Substitutions in a minibinder against a Rieske protein

The target was a Rieske (2Fe-2S) protein from Bacteroidota.

Target sequence: MNRKKFIRSCGLACAGLIGTLPVMHSCTSSRLIPGTISGDELIIPLTAFETRNGNTVYQKKYIVVENERLKYPICIYRISEVEYSALWMRCTHQGTELQVFGERLQCPAHGSEFSRNGEVHEGPASEPLRTFQYRISGNNIHLSLKAI

Starting binder: DLEERREELRRRIKEEFRKINREFQRLFYEALKGKSPKERRRFRRAFSKFQEEFEELREFMLDNLDDDDDDFDEDLELVSYYMFKRFRRIFKQ

The predicted pose of the binder on its target:
Amino acid sequence: MNRKKFIRSCGLACAGLIGTLPVMHSCTSSRLIPGTISGDELIIPLTAFETRNGNTVYQKKYIVVENERLKYPICIYRISEVEYSALWMRCTHQGTELQVFGERLQCPAHGSEFSRNGEVHEGPASEPLRTFQYRISGNNIHLSLKAI
Amino acid sequence: DLEERREELRRRIKEEFRKINREFQRLFYEALKGKSPKERRRFRRAFSKFQEEFEELREFMLDNLDDDDDDFDEDLELVSYYMFKRFRRIFKQ
């Protein structure tokens, strides 16, 4: 399917004109994941990064973890099979909740942007995001919620 | 040459999708004002799904630069038009 035909098909389905979406990426899943708090740790199964497309399992580049006890969500980027980056989704400018798009965390209030490691990419924010220490144990990531 | 043109198109796709997404983020941020915690969680879940779809559309365009690109600007306009229309359906009524 060429690009123009695919885009028109997606648009028609989104507008409700043809009633179905093209079956190109039927494995789309929400990146917003509920996490479990146990003691001072937030626990997330590694399978939260998995998405299925037919018989193939792909790895999500990031997830966003929420829990009722957390004021802000935590974004966890999967940098590699063995490296993750866990970031407090609170803008360091004025505390607005961040939003993720691709490899950037973006503040909708004043336009600050942060990289996958929490460093400032674009102001007015001038301080990096809070990060979380983590360990991999069995099939889970355990984030330490202790203040450092 | 052809590889330099493809790389320019990739950079342009990424930048245009970033700009469009910034507008979605702004509209979503405004839509959350005054909502209860339960309503905010419901809206956040819907917006996460919407952004996943938009990111997948971006990846599709990046993966298909080898096609005829004479109407590249028209493709971007169609993407913007349809995704804003979808946003309105999800978050307006």
């Amino acid at each position: 399917m060429n690009r123009k035909k695919f885009i028109r098909s997606c648009g028609l389905a989104c507008a409700g004109l043809i009633g179905t979406l093209p079956v190109m990426h039927s494995c789309t899943s929400s990146r917003l994941i509920p996490g479990t708090i146990s003691g001072d740790e937030l626990i997330i199964p590694l399978t939260a990064f998995e998405t299925r497309n037919g018989n193939t399992v792909y790895q999500k580049k990031y997830i966003v973890v929420e829990n009722e006890r957390l004021k802000y969500p935590i974004c966890i980027y999967r940098i590699s099979e063995v490296e993750y980056s866990a970031l407090w989704m609170r803008c360091t400018h004025q505390g607005t909740e961040l939003q993720v798009f691709g490899e950037r965390l973006q503040c909708p209030a004043h336009g600050s942007e942060f990289s996958r490691n929490g460093e400032v990419h674009e102001g007015p924010a001038s301080e990096p995001l809070r990060t979380f220490q983590y360990r991999i144990s069995g099939n889970n990531i355990h984030l330490s919620l202790k203040a450092i | 040459d052809l590889e330099e043109r493809r790389e320019e198109l990739r950079r342009r796709i990424k930048e245009e999708f970033r700009k469009i997404n910034r507008e979605f983020q702004r509209l979503f941020y405004e839509a959350l004002k005054g909502k209860s915690p339960k309503e905010r969680r419901r809206f956040r879940r819907a917006f996460s799904k919407f952004q996943e779809e938009f990111e997948e559309l971006r990846e599709f365009m990046l993966d298909n630069l080898d096609d005829d690109d004479d109407d590249f600007d028209e493709d971007l306009e169609l993407v913007s038009y349809y995704m804003f229309k979808r946003f309105r359906r999800i978050f307006k009524q």

Every structure and binding effect described here was computed rather than measured.

1. The first variant changed the binder's E to S at position 52 and F to W at position 60. Predicted affinity stayed near that of the start, which remained the working design. S52 kept a hydrogen bond to target R31 but lost glutamate's packing against S30 and R31. W60 added target N2 to its contacts with R3 and F6.

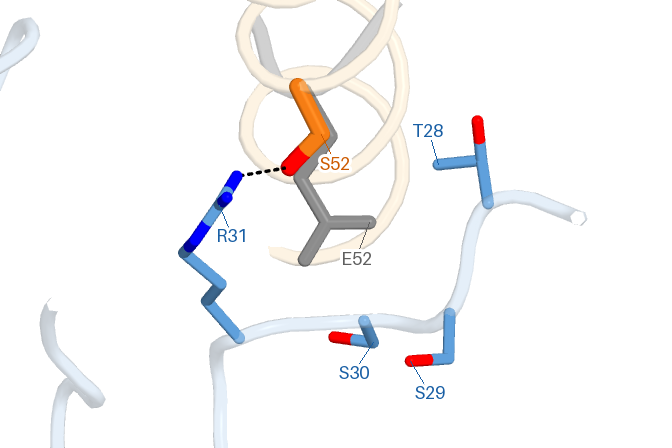
E to S at position 52 beside target S30 and R31, with the old side chain gray, the new one orange and target residues blue. In every panel, a dashed line is a polar contact in that particular model; a bond that most other predictions lack is treated as absent in the text.

2. With S to V at position 48, predicted binding went up, and this became the working design. In the binder's second helix, serine had hydrogen-bonded to target S30 and touched L32. Valine gave up that bond and lay against both R31 and L32, suggesting that nonpolar packing was worth more here.

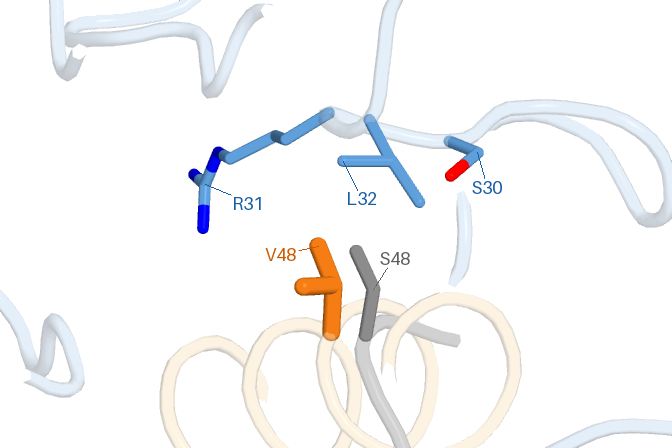
S to V at position 48, with target S30, R31 and L32.

3. My guess from the modelling was that R to L at position 45, with E to Y at position 52, weakened binding. L45 still touched target L32 but could not keep the salt bridge to E66, while Y52 added contact with target M24. The lost charge pair may have mattered, although binder R41 took up E66. Neither substitution was kept.

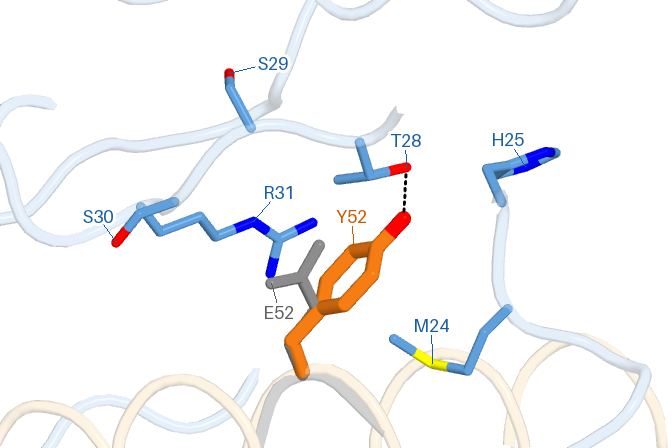
E to Y at position 52, with target M24, S30 and R31.

4. For Q to L at position 25 and F to I at position 72, computed affinity barely departed from the working design, which stood. In the first helix, L25 lost hydrogen bonds to target Q99 and Q106 but added packing against P108, perhaps an even trade. Loop position 72 had little target contact either way.

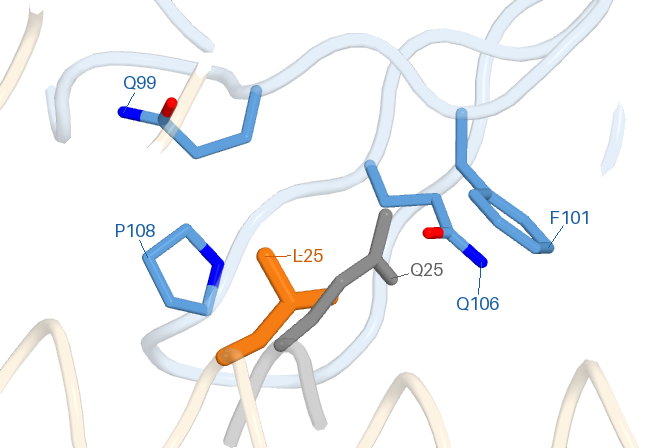
Q to L at position 25, with target Q99, Q106 and P108.

5. Q to T at position 25 and E to Q at position 52 sent predicted binding up, and both were carried forward. The shorter T25 rested against target Q99 and P108 without glutamine's hydrogen bonds. Where E52 had only leaned on target R31, Q52 also bonded to the backbone of S29 and R31. An amide can both donate and accept hydrogen bonds, which may suit this loop, but neither substitution was tested alone.

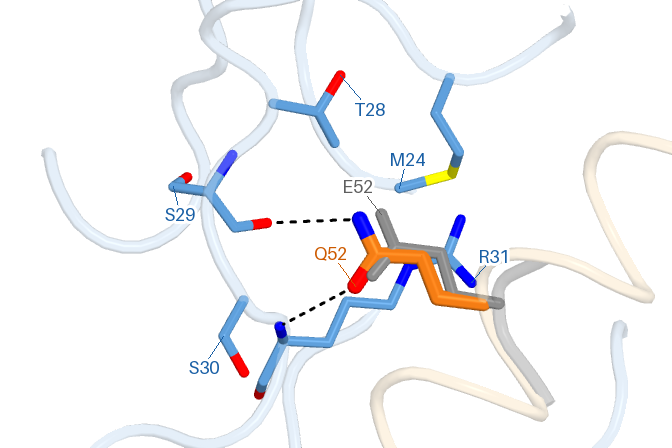
E to Q at position 52, with target S29, S30 and R31.

6. My reading of the prediction was that R to M at position 22 left binding essentially unchanged. This first-helix arginine had formed salt bridges with target E113 and E122; methionine instead lay across Q106, G111 and E113. Packing apparently made up for the charge pairs, and the working design stayed as it was.

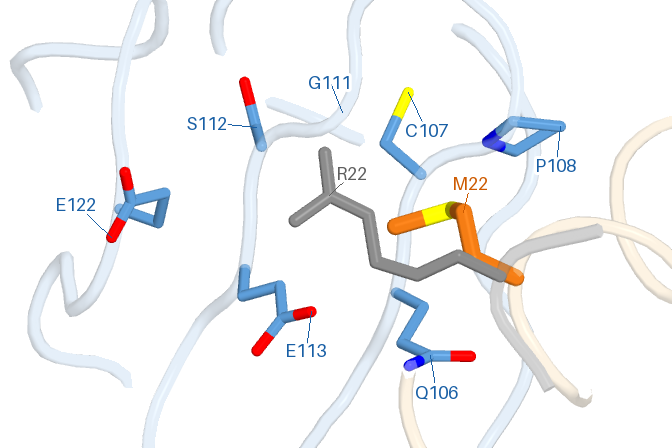
R to M at position 22, with target Q106, G111, E113 and E122.

7. For N to A at position 21 and Q to L at position 51, predicted affinity improved, giving a new working design. A21 kept its contact with target F101 but lost a hydrogen bond to Q106. L51 lost a bond to the target's V100 backbone and only grazed that strand. Less polar surroundings may have suited F101, though the contacts did not clearly explain the gain.

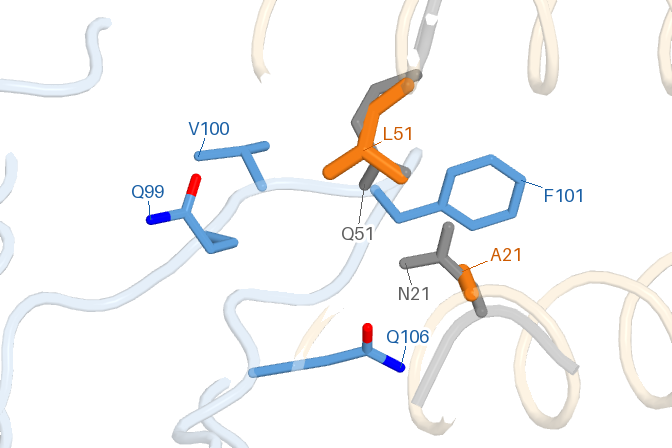
N to A at position 21 and Q to L at position 51, with target Q99, V100, F101 and Q106.

8. With E to Y at position 55 and R to F at position 58, predicted binding went sharply down, and the variant was dropped. E55 had made a salt bridge to target R31 and hydrogen bonds to Y62 and the G102 backbone, while R58 had paired with target E103. Both new rings touched target F101, but apparently could not replace that polar network.

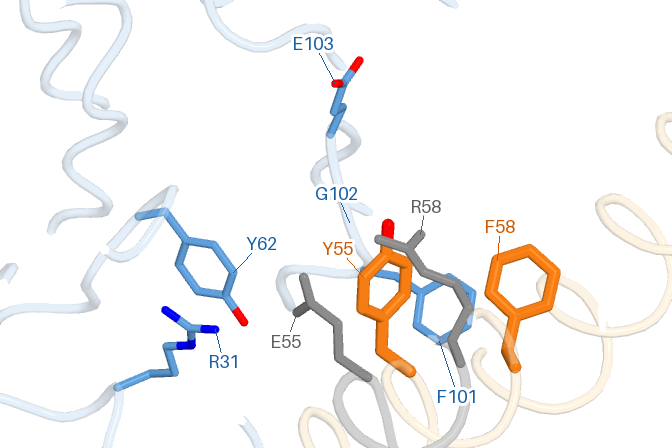
E to Y at position 55 and R to F at position 58, with target R31, Y62, F101 and E103.

9. The modelling suggested that R to V at position 26, with L to K at position 51, greatly weakened binding. Yet V26 made firmer contact with target P108, and K51 gained hydrogen bonds to target Q99 and V100. Binder F17, E55 and R58 all lost their packing against target F101, so a charge beside that ring may have been disruptive. Both substitutions were discarded.

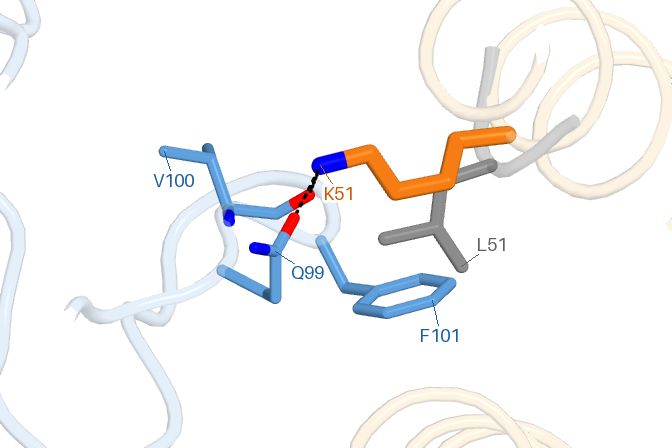
L to K at position 51, with target Q99, V100 and F101.

10. The next variant combined R to M at position 22, L to M at position 51, F to L at position 54 and E to L at position 56. Computed affinity improved, and all four entered the working design. M22 again traded salt bridges for packing. M51 engaged target F101 more fully, L54 kept contact with it, and L56 settled against target M24, which glutamate had only brushed. Added hydrophobic contact plausibly helped, but the binder also shifted, and no single substitution could be credited.

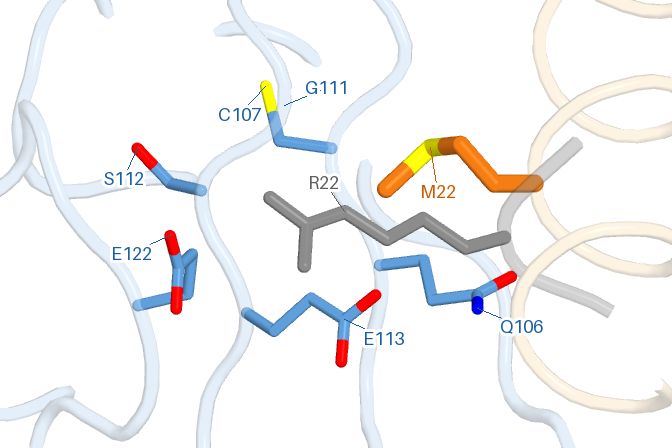
R to M at position 22, with target Q106, G111 and E113.

11. M to E at position 61 left predicted binding flat and was not adopted. Late in the second helix, methionine had rested on target R8 and L12. Glutamate formed a salt bridge with R8 while binder D69 lost its own, so one charge pair may simply have replaced another.

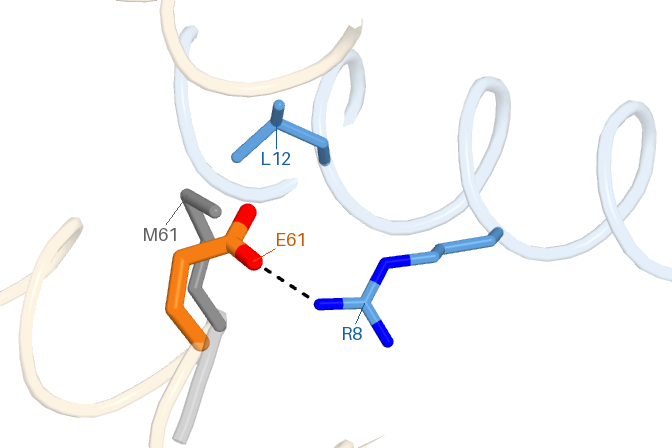
M to E at position 61, with target R8 and L12.

12. My guess from the computation was that M to L at position 61, with D to E at position 71, left binding much the same. L61 kept target R8 but lost L12, and loop residue E71 lost a backbone hydrogen bond to target K5. Those contacts seemed dispensable, and the working design stood.

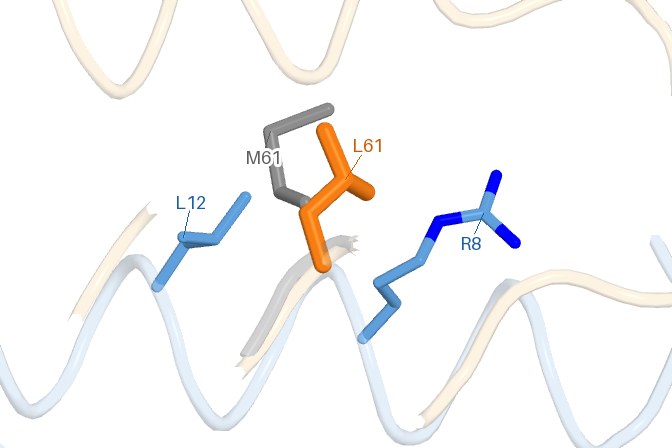
M to L at position 61, with target R8 and L12.

13. For K to E at position 49 and M to F at position 83, predicted affinity showed no real change, so neither was retained. E49 packed against and hydrogen-bonded to target S30, which lysine had scarcely reached, though some contacts with the target's N-terminal helix disappeared. Position 83, in the binder's third helix, had no lasting target contact before or after.

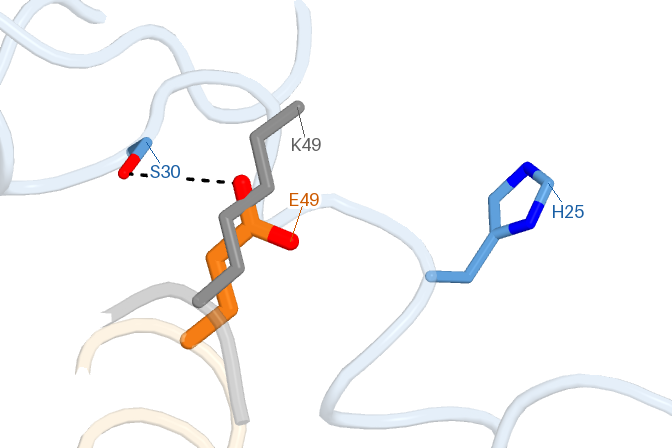
K to E at position 49, with target H25 and S30.

14. Next came A to R at position 21, K to F at position 49, L to R at position 54 and L to Q at position 56. Predicted binding fell steeply, and the variant was set aside. It could not be placed reliably on the target, so its contacts were unknown. A21 and L54 had touched target F101, and L56 target M24; long charged or polar replacements may have spoiled those nonpolar patches.

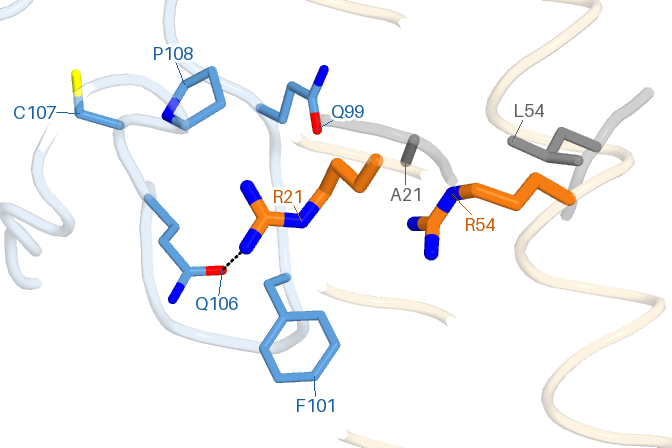
A to R at position 21 and L to R at position 54, with target Q99, F101 and Q106.

15. I read the prediction for Y to H at position 29 and L to V at position 65 as leaving binding about unchanged. H29 kept target P108 but lost T96, and V65 lost a backbone hydrogen bond to target K4. The binder shifted, with F60 moving from target R8, G11 and L12 to F6, perhaps an equivalent arrangement. Neither substitution was kept.

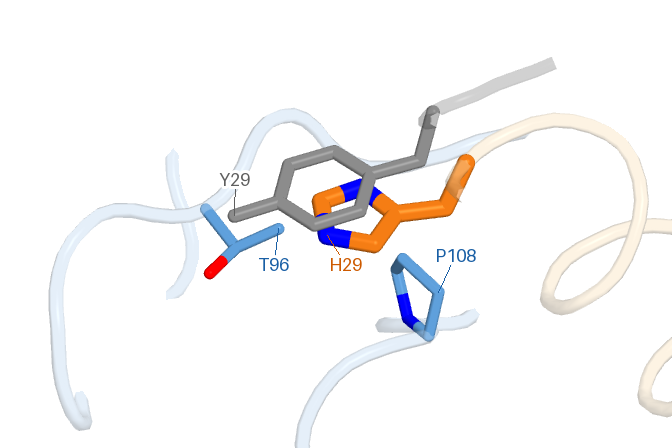
Y to H at position 29, with target T96 and P108.

16. This variant joined Q to R at position 52, F to W at position 60, D to L at position 66 and Y to Q at position 82. Predicted affinity stayed close to that of the working design, which was retained. R52 lost its bonds to the target backbone and brought like charge near target R31, and L66 let go of target N2 and K4. As the binder repositioned, W60 moved to target R3 and F6, Q82 moved to target R8, and E55 lost its salt bridge. The contacts did not explain why this cost so little.

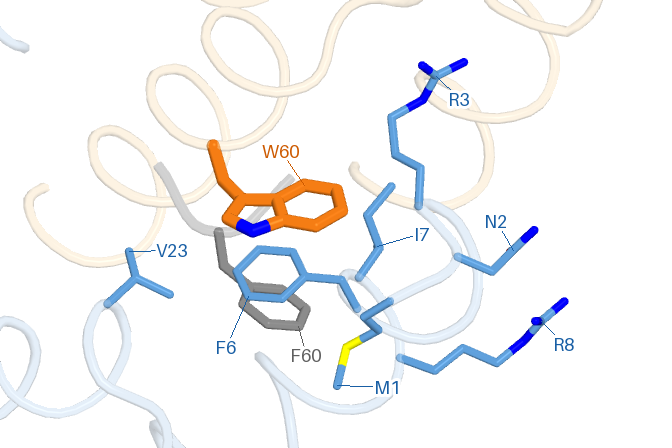
F to W at position 60, with target R3, F6 and R8.

The best design overall was variant 10, with a confidently modelled interface and far better predicted binding than the start.

Final binder: DLEERREELRRRIKEEFRKIAMEFTRLFYEALKGKSPKERRRFRRAFVKFMQELELLREFMLDNLDDDDDDFDEDLELVSYYMFKRFRRIFKQ

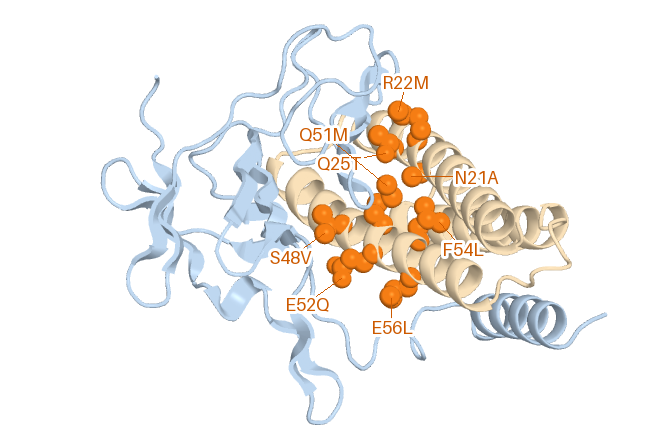
The whole final complex, with the target pale blue, the binder pale orange and side chains that differ from the start as orange spheres.

The predictions favored a binder that surrounded target F101 with nonpolar side chains: F17, a small A21, M51 and L54. They also favored valine at position 48 against target R31 and L32, the only gain traced to a single substitution. Other preferences emerged only in combination: a compact T25 near target Q99 and P108, an amide at position 52 for the target's S29 and R31 backbone, and L56 against target M24. Position 22 accepted either arginine or methionine.

Around that core, the favored design kept its charge pairs: binder E55 with target R31, binder R58 with target E103, and binder R44 and R45 with target E66. Contacts with the target's N-terminal helix rearranged readily with little predicted effect. The things to avoid, judging from combined substitutions, were new positive charges at positions 21, 51 and 54 beside target F101, and aromatic rings in place of the charged residues at positions 55 and 58.